# Editing an antibody Fv against a ribonuclease P protein

Target, the ribonuclease P protein component from Bacillota: MKFTVTIKRNHEFQRLYHKGKSAVTPYLALYCRKNRRMENRLGLTVGKKVGGAVTRNRVRRRVREIYRLHEGELRPGYDIVVVARVKAAFATYRQLERSFLSLADKLGLKAREAGEP

Starting Fv: VH: EVQLQESGPSLVKPSQTLSLTCSVTGDRIRRYLQSWIRKFPGNKLEYMGYISYTGDTFYHPSLKSRISITRDTSKNQHYLQLSSVTTEDTATYYCANGFLEYWGEGTLVTVSA VL: DIVLTQSPATLSVTPGDSVSLSCRASQSIDKSLHWYQQKSHESPRLLIKYASQSMSGIPSRFSGSGSGTDFTLSINSVETEDFGMYFCQQGYDRSLTFGGGTKLEIK

Predicted structure:
Amino acid sequence: MKFTVTIKRNHEFQRLYHKGKSAVTPYLALYCRKNRRMENRLGLTVGKKVGGAVTRNRVRRRVREIYRLHEGELRPGYDIVVVARVKAAFATYRQLERSFLSLADKLGLKAREAGEP
Amino acid sequence: EVQLQESGPSLVKPSQTLSLTCSVTGDRIRRYLQSWIRKFPGNKLEYMGYISYTGDTFYHPSLKSRISITRDTSKNQHYLQLSSVTTEDTATYYCANGFLEYWGEGTLVTVSA
Amino acid sequence: DIVLTQSPATLSVTPGDSVSLSCRASQSIDKSLHWYQQKSHESPRLLIKYASQSMSGIPSRFSGSGSGTDFTLSINSVETEDFGMYFCQQGYDRSLTFGGGTKLEIK
């Protein structure tokens, strides 16, 4: 990922769950909060209820790839956590992609026409 | 390899607007944050702000009322405007990518009557 | 703003000496501290990112260390081309700040 670093520490995930803006689709939940950095920070959560290790890794890989391919469309300076829901295990790549993009748009993460200050 | 070059007037009168251009070659500006930094006499560096790959801007709070950073992606250029300048704005102005890995050569701008 | 304090302000050395330059942050910035060299009439050159990660093409005699508030740039066996200004810069907050610099000079 070019413009995004990974969220690694559990307390950072918890902060987003408790204090972040959120939205959901049948496949994904998205949490976000402005940060004070130049870059975005991304966490991915795929719980055990999604499936076995192979299934969870496949879902995680697909969501990460969707993020990577669209990260240039996202505004910088946000902490973002994507939570895969149980139905994500049965989603097509296209369904996950549309779900992610609709959530990003709903939460105001997608790039807007530049406001020339 | 990314290369950056600042251009613009070297002398500006007080109360006028300082306008500089950063021309970028070797990569597209839509792939990076584009930053402006200035160095005052006495070797003090000040970060001024950026324009992102999405066109979003950030300005250092001390400059926010006077600064504008814009871009033209078709020309692969970005621009700094600093309004209401005083002699305290005399500095060497640099453009850089958002990771500050690649810097332009810098251009000295003197503000004097 | 996060204040970065560099010391010493000037460091006079003979080529072949080993030196350490200090940078201290007014709050914890984890490892978001970067080191630049600026020689006379040149643009700043990024040497070390994230406290300890050397940039490609930087001589191995340069190394960085630290985390939190206290950071060090080490130059093992200074060469004549190393004289100039050294700045630290924090990237923890997008209101980026620089230290006041350490001048490394001959003698």

The site combines the target's N-terminus (Lys2, Phe3), the loop from Asn35 to Glu39, the stretch from Gly72 to Pro76 and the C-terminal tail. It mixes exposed hydrophobic side chains with charged ones. Every structure and outcome here is computed, and none rests on a binding measurement.

Binder residues are marked VH or VL and numbered sequentially along each chain; unmarked residues belong to the target. Each mutant is built on and compared with the current lead, initially the starting Fv.

## 1. VH L33F

VH Leu33, in CDR-H1, rests against Met38. With phenylalanine here, the mutant is a better predicted binder and becomes the current lead.

The ring keeps Met38 and also reaches Pro76, while VH Phe99 gains contact with Met38. A broader hydrophobic side chain probably fills the space between methionine and proline more fully.

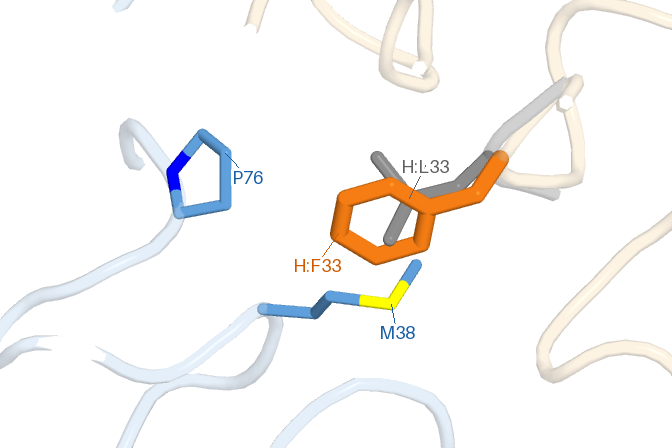
VH L33F beside Met38 and Pro76, with the old side chain gray, the new one orange and target residues blue. Only one of the repeated predictions is pictured each time, with dashes for its possible hydrogen bonds; the text follows the consensus of the predictions, so the two can differ.

## 2. VH F99L

This edit puts leucine in place of VH Phe99, a CDR-H3 residue touching Met38 and Glu39. The result is a better predicted binder, and the edit is carried forward.

Leucine holds both contacts and adds Phe3. VH Tyr32 and VH Phe33 now meet Phe3 too, and VL Tyr50 hydrogen-bonds to Glu39. The smaller side chain may let the loops settle more closely around Phe3.

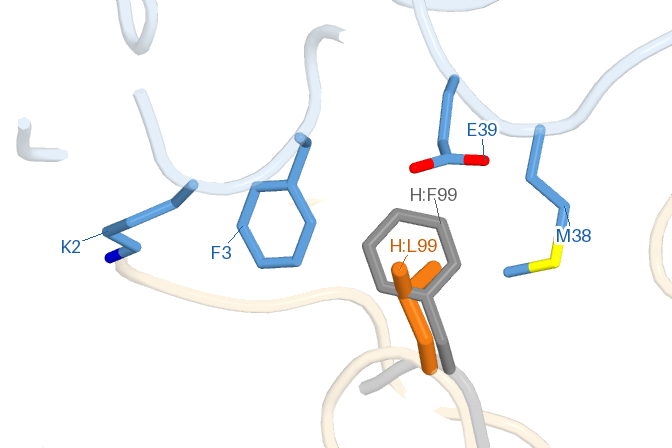
VH F99L with Lys2, Phe3, Met38 and Glu39.

## 3. VH G98N

VH Gly98 in CDR-H3 only grazes Phe3 and Met38. Replacing it with asparagine gives a much poorer predicted binder, so the lead stands.

Asparagine adds no substantial contact, while VH Tyr32 loses Phe3 and VH Leu99 loses Phe3 and Glu39. Among these particular neighbours, an added side chain seems to disturb the packing.

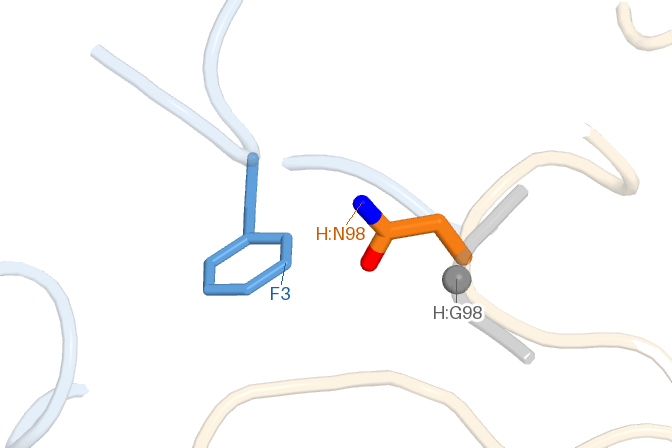
VH G98N near Phe3.

## 4. VL Y92Q

VL Tyr92 in CDR-L3 lies against Arg37 and is changed to glutamine. Predicted binding is about the same, and the edit is not kept.

Glutamine hydrogen-bonds to Arg37, and VL Asp93 moves against Arp36's side of the loop. A polar contact apparently serves about as well as a ring beside this arginine.

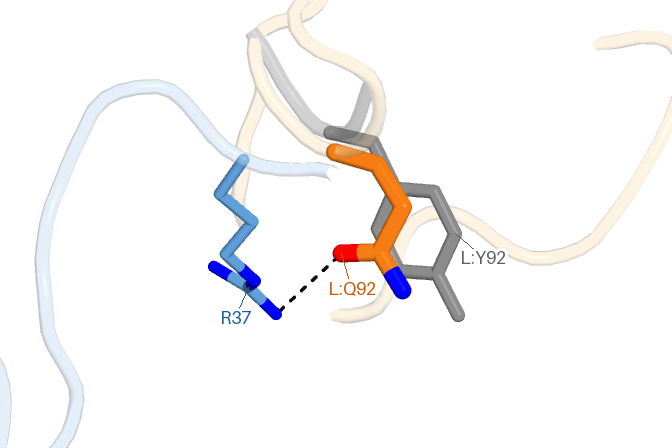
VL Y92Q with Arg37.

## 5. VH R28K/D56E and VL R94Q

VH Arg28 in CDR-H1 forms a salt bridge with Glu116, and VH Asp56 in CDR-H2 forms one with Arg75. VL Arg94 in CDR-L3 lies along Arg36, Arg37 and Met38, with a backbone hydrogen bond to Arg36. The mutant is a comparable predicted binder and does not replace the lead.

VH Lys28 has no stable contact, but VH Glu56 preserves the Arg75 bridge. VL Gln94 gives up Met38 and keeps the rest. The retained contacts may be enough, though separate effects could also cancel.

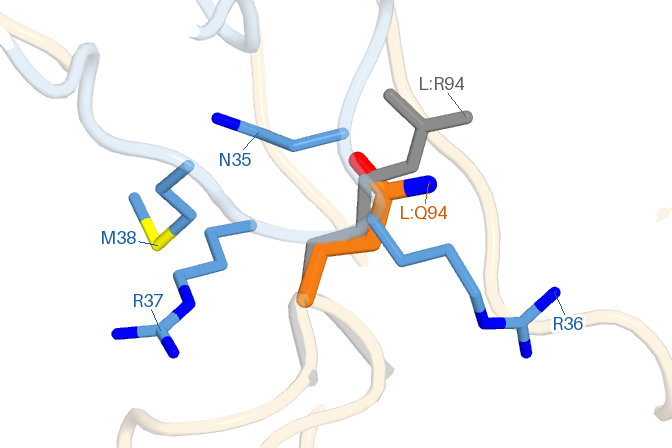
VL R94Q with Asn35, Arg36, Arg37 and Met38.

## 6. VH R31Y

VH Arg31 in CDR-H1 pairs with Glu116 and hydrogen-bonds through its backbone to Lys2. Tyrosine in its place makes an equivalent predicted binder, leaving the lead unchanged.

The ring only brushes Lys2 and Phe3, and VH Arg28 and VH Arg30 also lose contacts with Glu116. Charge pairs to the tail may be worth little, as is common where water competes for them.

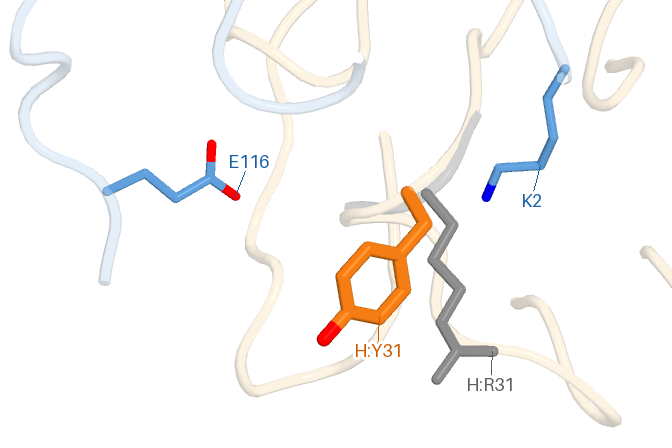
VH R31Y with Lys2 and Glu116.

## 7. VH Y50E

VH Tyr50 in CDR-H2 sits against Met38. The glutamate mutant is a far poorer predicted binder and is dropped.

No reliable pose emerges, so its contacts cannot be described. Plausibly, the edit removes a ring that covers the methionine and puts a charge in a hydrophobic spot.

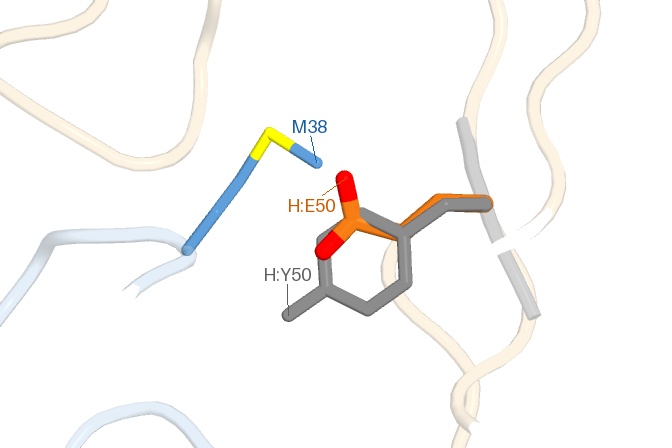
VH Y50E laid onto the earlier design's pose, beside Met38.

## 8. VH Y53D

VH Tyr53 in CDR-H2 spans Phe3, Gly72 and Pro76. Aspartate here yields a much poorer predicted binder, and tyrosine stays.

The pose shifts, and aspartate forms a salt bridge with Arg75 instead. That bridge and several new VL contacts do not appear to make up for losing the tyrosine's fit.

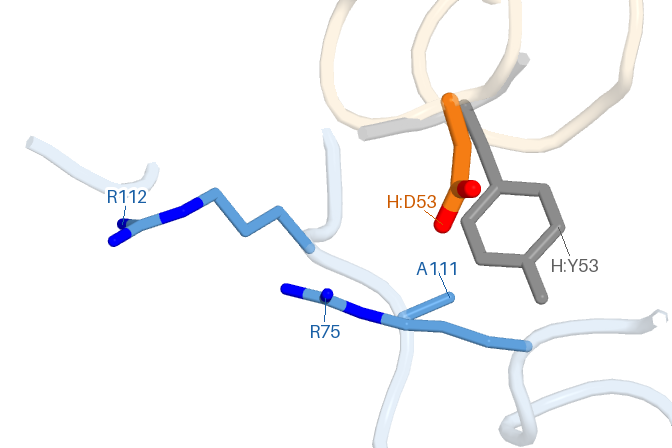
VH Y53D, with the old binder laid onto the new pose, near Arg75, Ala111 and Arg112.

## 9. VL K31N

VL Lys31 in CDR-L1 has no lasting contact with the target. With asparagine, the mutant is a similar predicted binder and is not adopted.

Asparagine stays out of contact too, which probably explains the indifference. Elsewhere, VL Asp30 gains a salt bridge with Arg9 and VH Arg28 loses its bridge with Glu116.

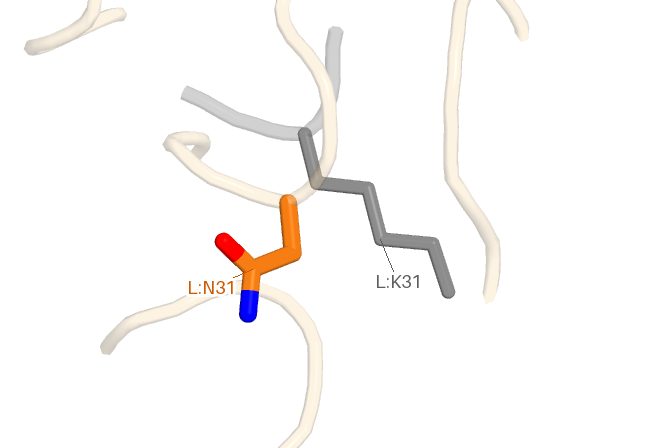
VL K31N, with no target residue close enough to draw.

## 10. VH G98L/L99F and VL D93T

VH Gly98 skims Phe3 and Met38, VH Leu99 contacts both plus Glu39, and VL Asp93 in CDR-L3 lightly meets Arg36. Together, the edits produce a far poorer predicted binder, so none is kept.

VH Leu98 reaches Phe3, while VH Phe99 touches Lys2, Phe3 and Glu39 but leaves Met38. VL Thr93 remains marginal. Extra bulk in CDR-H3 may displace the loop from Met38, but no single edit can be blamed.

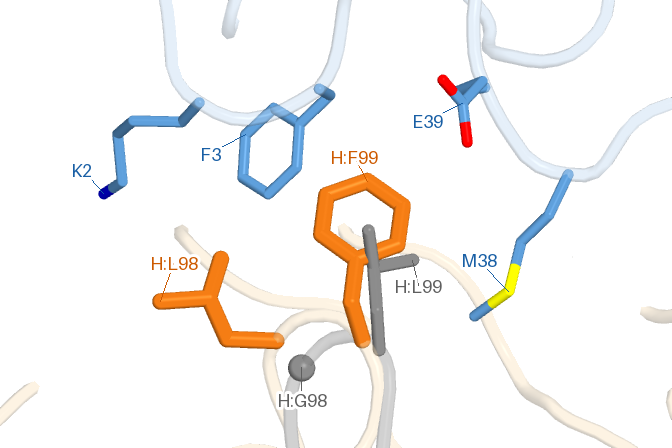
VH G98L/L99F with Lys2, Phe3, Met38 and Glu39.

## 11. VH R30K

VH Arg30 in CDR-H1 holds Glu116 through packing, a salt bridge and a backbone hydrogen bond. The lysine mutant is neither a better nor a poorer predicted binder, and the lead remains.

Lysine keeps only a glancing contact with Glu116. This again suggests that a grip on that glutamate contributes little.

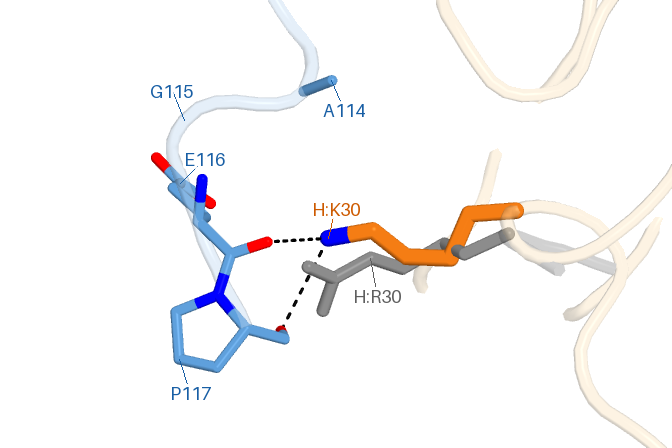
VH R30K with Ala114, Gly115, Glu116 and Pro117.

## 12. VH Y53F/G55N/D56E

All three edits fall in CDR-H2. VH Tyr53 covers Phe3, Gly72 and Pro76, VH Gly55 just reaches Glu113, and VH Asp56 pairs with Arg75. This combination is a much poorer predicted binder and is set aside.

VH Phe53 trades Gly72 for Ala111, VH Asn55 meets Ala114, and VH Glu56 keeps the salt bridge. Since VH D56E was tolerated in mutant 5, suspicion falls more on the other two edits.

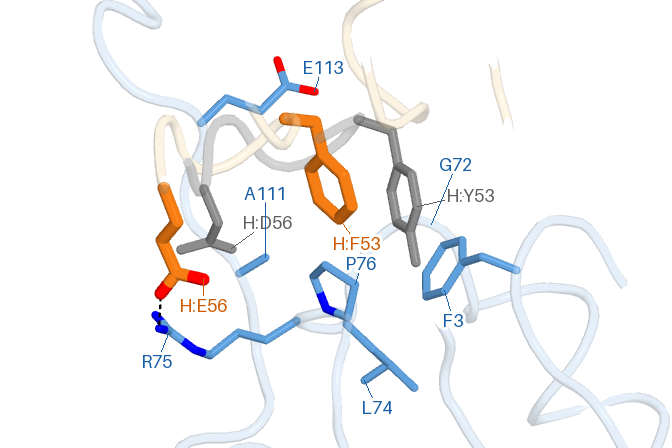
VH Y53F/D56E with nearby residues including Phe3, Gly72, Arg75, Pro76 and Ala111.

## 13. VH Y53F

This edit removes just the hydroxyl from VH Tyr53, whose side chain touches Phe3, Gly72 and Pro76. The outcome is a far poorer predicted binder, and the lead is retained.

Phenylalanine keeps all three contacts, although VH Ser52 loses Pro76 and CDR-H1 loses backbone hydrogen bonds. These changes do not readily explain so large a drop. The hydroxyl may help anchor the ring, since VH Tyr53 hydrogen-bonds to the Leu74 backbone in some other mutants. This edit alone could account for mutant 12.

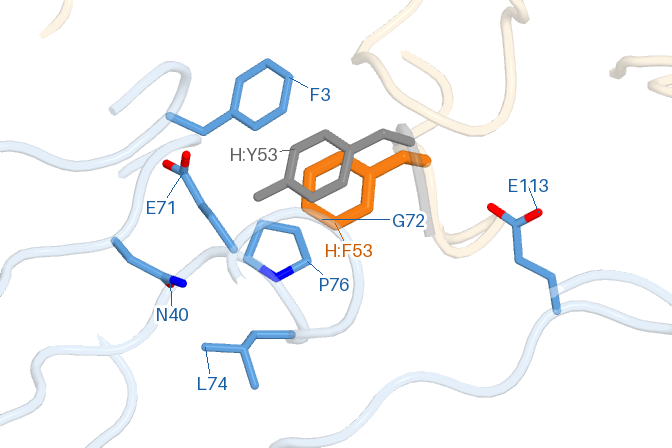
VH Y53F with nearby residues including Phe3, Gly72, Leu74 and Pro76.

## 14. VH S52Y

VH Ser52 in CDR-H2 nestles against Pro76. Enlarging it to tyrosine makes a much poorer predicted binder, so serine stays.

Tyrosine keeps Pro76 and hydrogen-bonds to the Leu74 backbone. VH Tyr53 picks up new contacts, while CDR-H1 loses bonds to Lys2 and Glu116. The large ring may force an unfavorable rearrangement, though the contacts alone do not establish this.

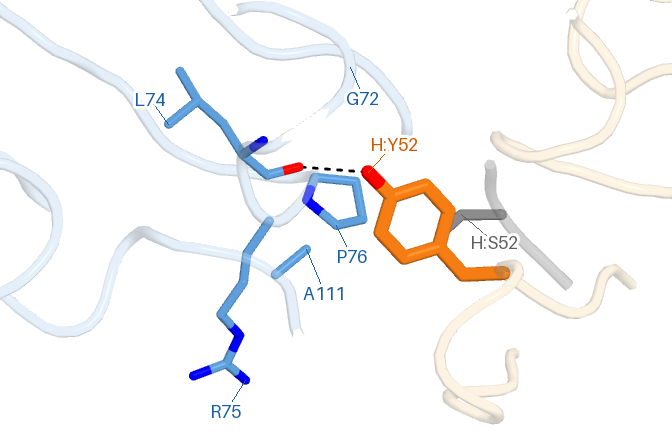
VH S52Y with Gly72, Leu74, Arg75, Pro76 and Ala111.

## 15. VH Y32G/T54V/G98N

VH Tyr32 in CDR-H1 leans on Phe3, VH Thr54 in CDR-H2 touches Ala111, and VH Gly98 grazes Phe3 and Met38. The mutant is a better predicted binder and becomes the current lead, with all three edits.

VH Gly32 scarcely reaches Phe3 and VH Leu99 leaves it, but VH Asn98 now packs there. VH Val54 contacts both Ala111 and Ala114, a suitable setting for a nonpolar side chain, and VH Tyr53 hydrogen-bonds to the Leu74 backbone.

VH G98N alone fared badly in mutant 3, so its effect depends on context. Removing VH Tyr32 may make room for the asparagine, but the credit cannot be divided among the edits.

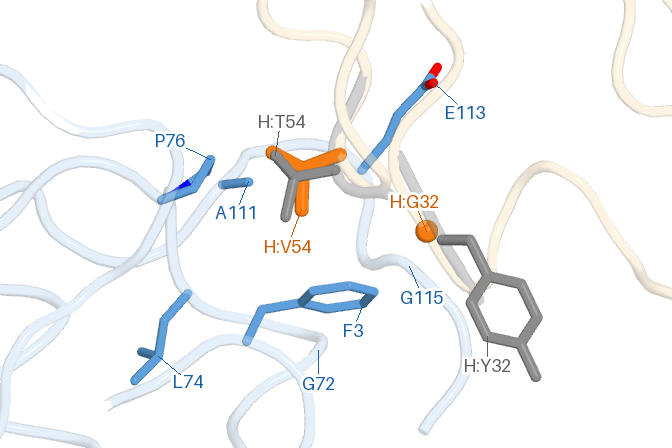
VH Y32G/T54V with nearby residues including Phe3, Leu74, Pro76 and Ala111.

## 16. VH R30T

VH Arg30 now hydrogen-bonds to the Ala114 backbone as well as holding Glu116. Threonine gives about as good a predicted binder, and the edit is not taken up.

It keeps the backbone bond to Glu116 and replaces the salt bridge with a hydrogen bond. Together with the lysine result, this suggests the position needs neither arginine nor a positive charge.

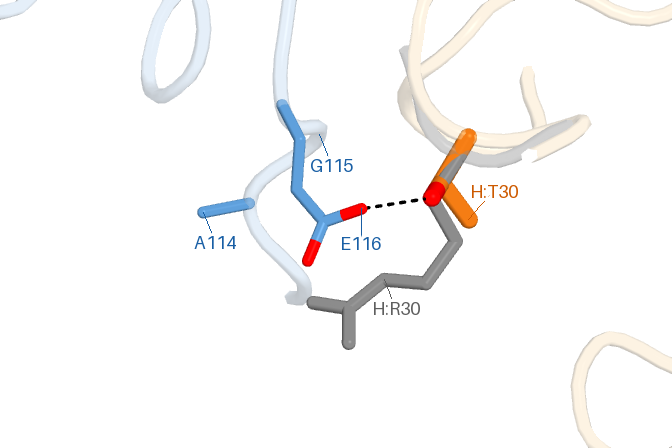
VH R30T with Ala114, Gly115 and Glu116.

## 17. VH G32A/Y50F and VL R94K

VH Gly32 lies at the edge of Phe3, and VH Tyr50 rests on Met38. VL Arg94 runs along Arg36 to Met38 and hydrogen-bonds to the Asn35 and Arg36 backbone. This mutant is a poorer predicted binder, and the lead holds.

VH Ala32 still hardly meets Phe3, and VH Phe50 keeps Met38. VL Lys94 retains the packing and the backbone-to-backbone bond with Arg36 but loses the other hydrogen bonds. VH Asn98 also loses Phe3, perhaps crowded by the new methyl group, though no edit is tested alone.

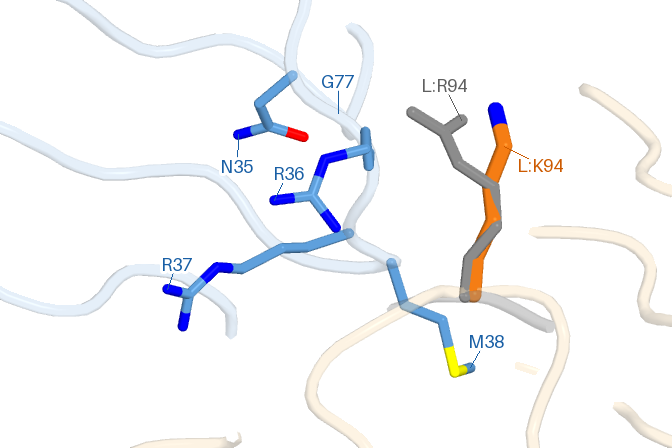
VL R94K with Asn35, Arg36, Arg37, Met38 and Gly77.

## The resulting design

The best design overall is mutant 15, which carries VH Y32G/L33F/T54V/G98N/F99L and an unchanged VL. It is a far better predicted binder than the starting Fv, with a confidently modelled interface.

Final Fv: VH: EVQLQESGPSLVKPSQTLSLTCSVTGDRIRRGFQSWIRKFPGNKLEYMGYISYVGDTFYHPSLKSRISITRDTSKNQHYLQLSSVTTEDTATYYCANNLLEYWGEGTLVTVSA VL: DIVLTQSPATLSVTPGDSVSLSCRASQSIDKSLHWYQQKSHESPRLLIKYASQSMSGIPSRFSGSGSGTDFTLSINSVETEDFGMYFCQQGYDRSLTFGGGTKLEIK

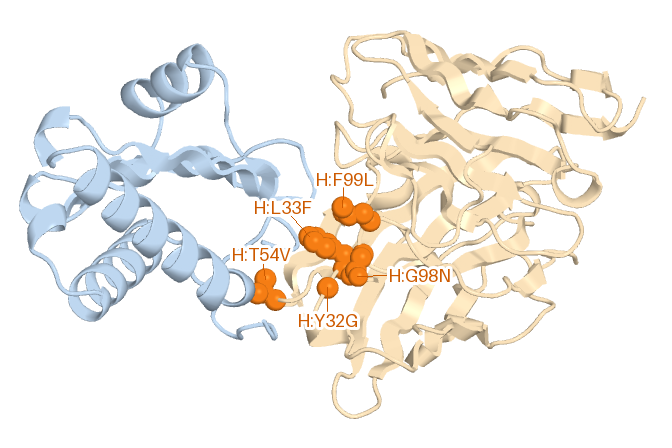
The final complex, with the target pale blue, the binder pale orange and side chains that differ from the start as orange spheres.

## What this target wants

The predictions favor close hydrophobic packing around Phe3, Met38 and Pro76. Phenylalanine at VH 33 reaches all three, while VH Tyr50, VH Leu99 and VL Leu96 surround Met38. Leucine is preferred to phenylalanine at VH 99, and tyrosine specifically at VH 53, next to a small residue at VH 52. Asparagine at VH 98 is favored only in company with VH Gly32 and VH Val54.

At the rim, either acidic residue at VH 56 can pair with Arg75, and VL Arg94 follows the backbone of the loop from Asn35 to Met38. VH 30, VH 31, VL 31 and VL 92 tolerate the substitutions tried, and individual salt bridges to Glu116 look dispensable.

The predictions argue against acidic residues at VH 50 or VH 53, removing the VH Tyr53 hydroxyl, a large ring at VH 52, and enlarging VH 98 without adjusting its surroundings.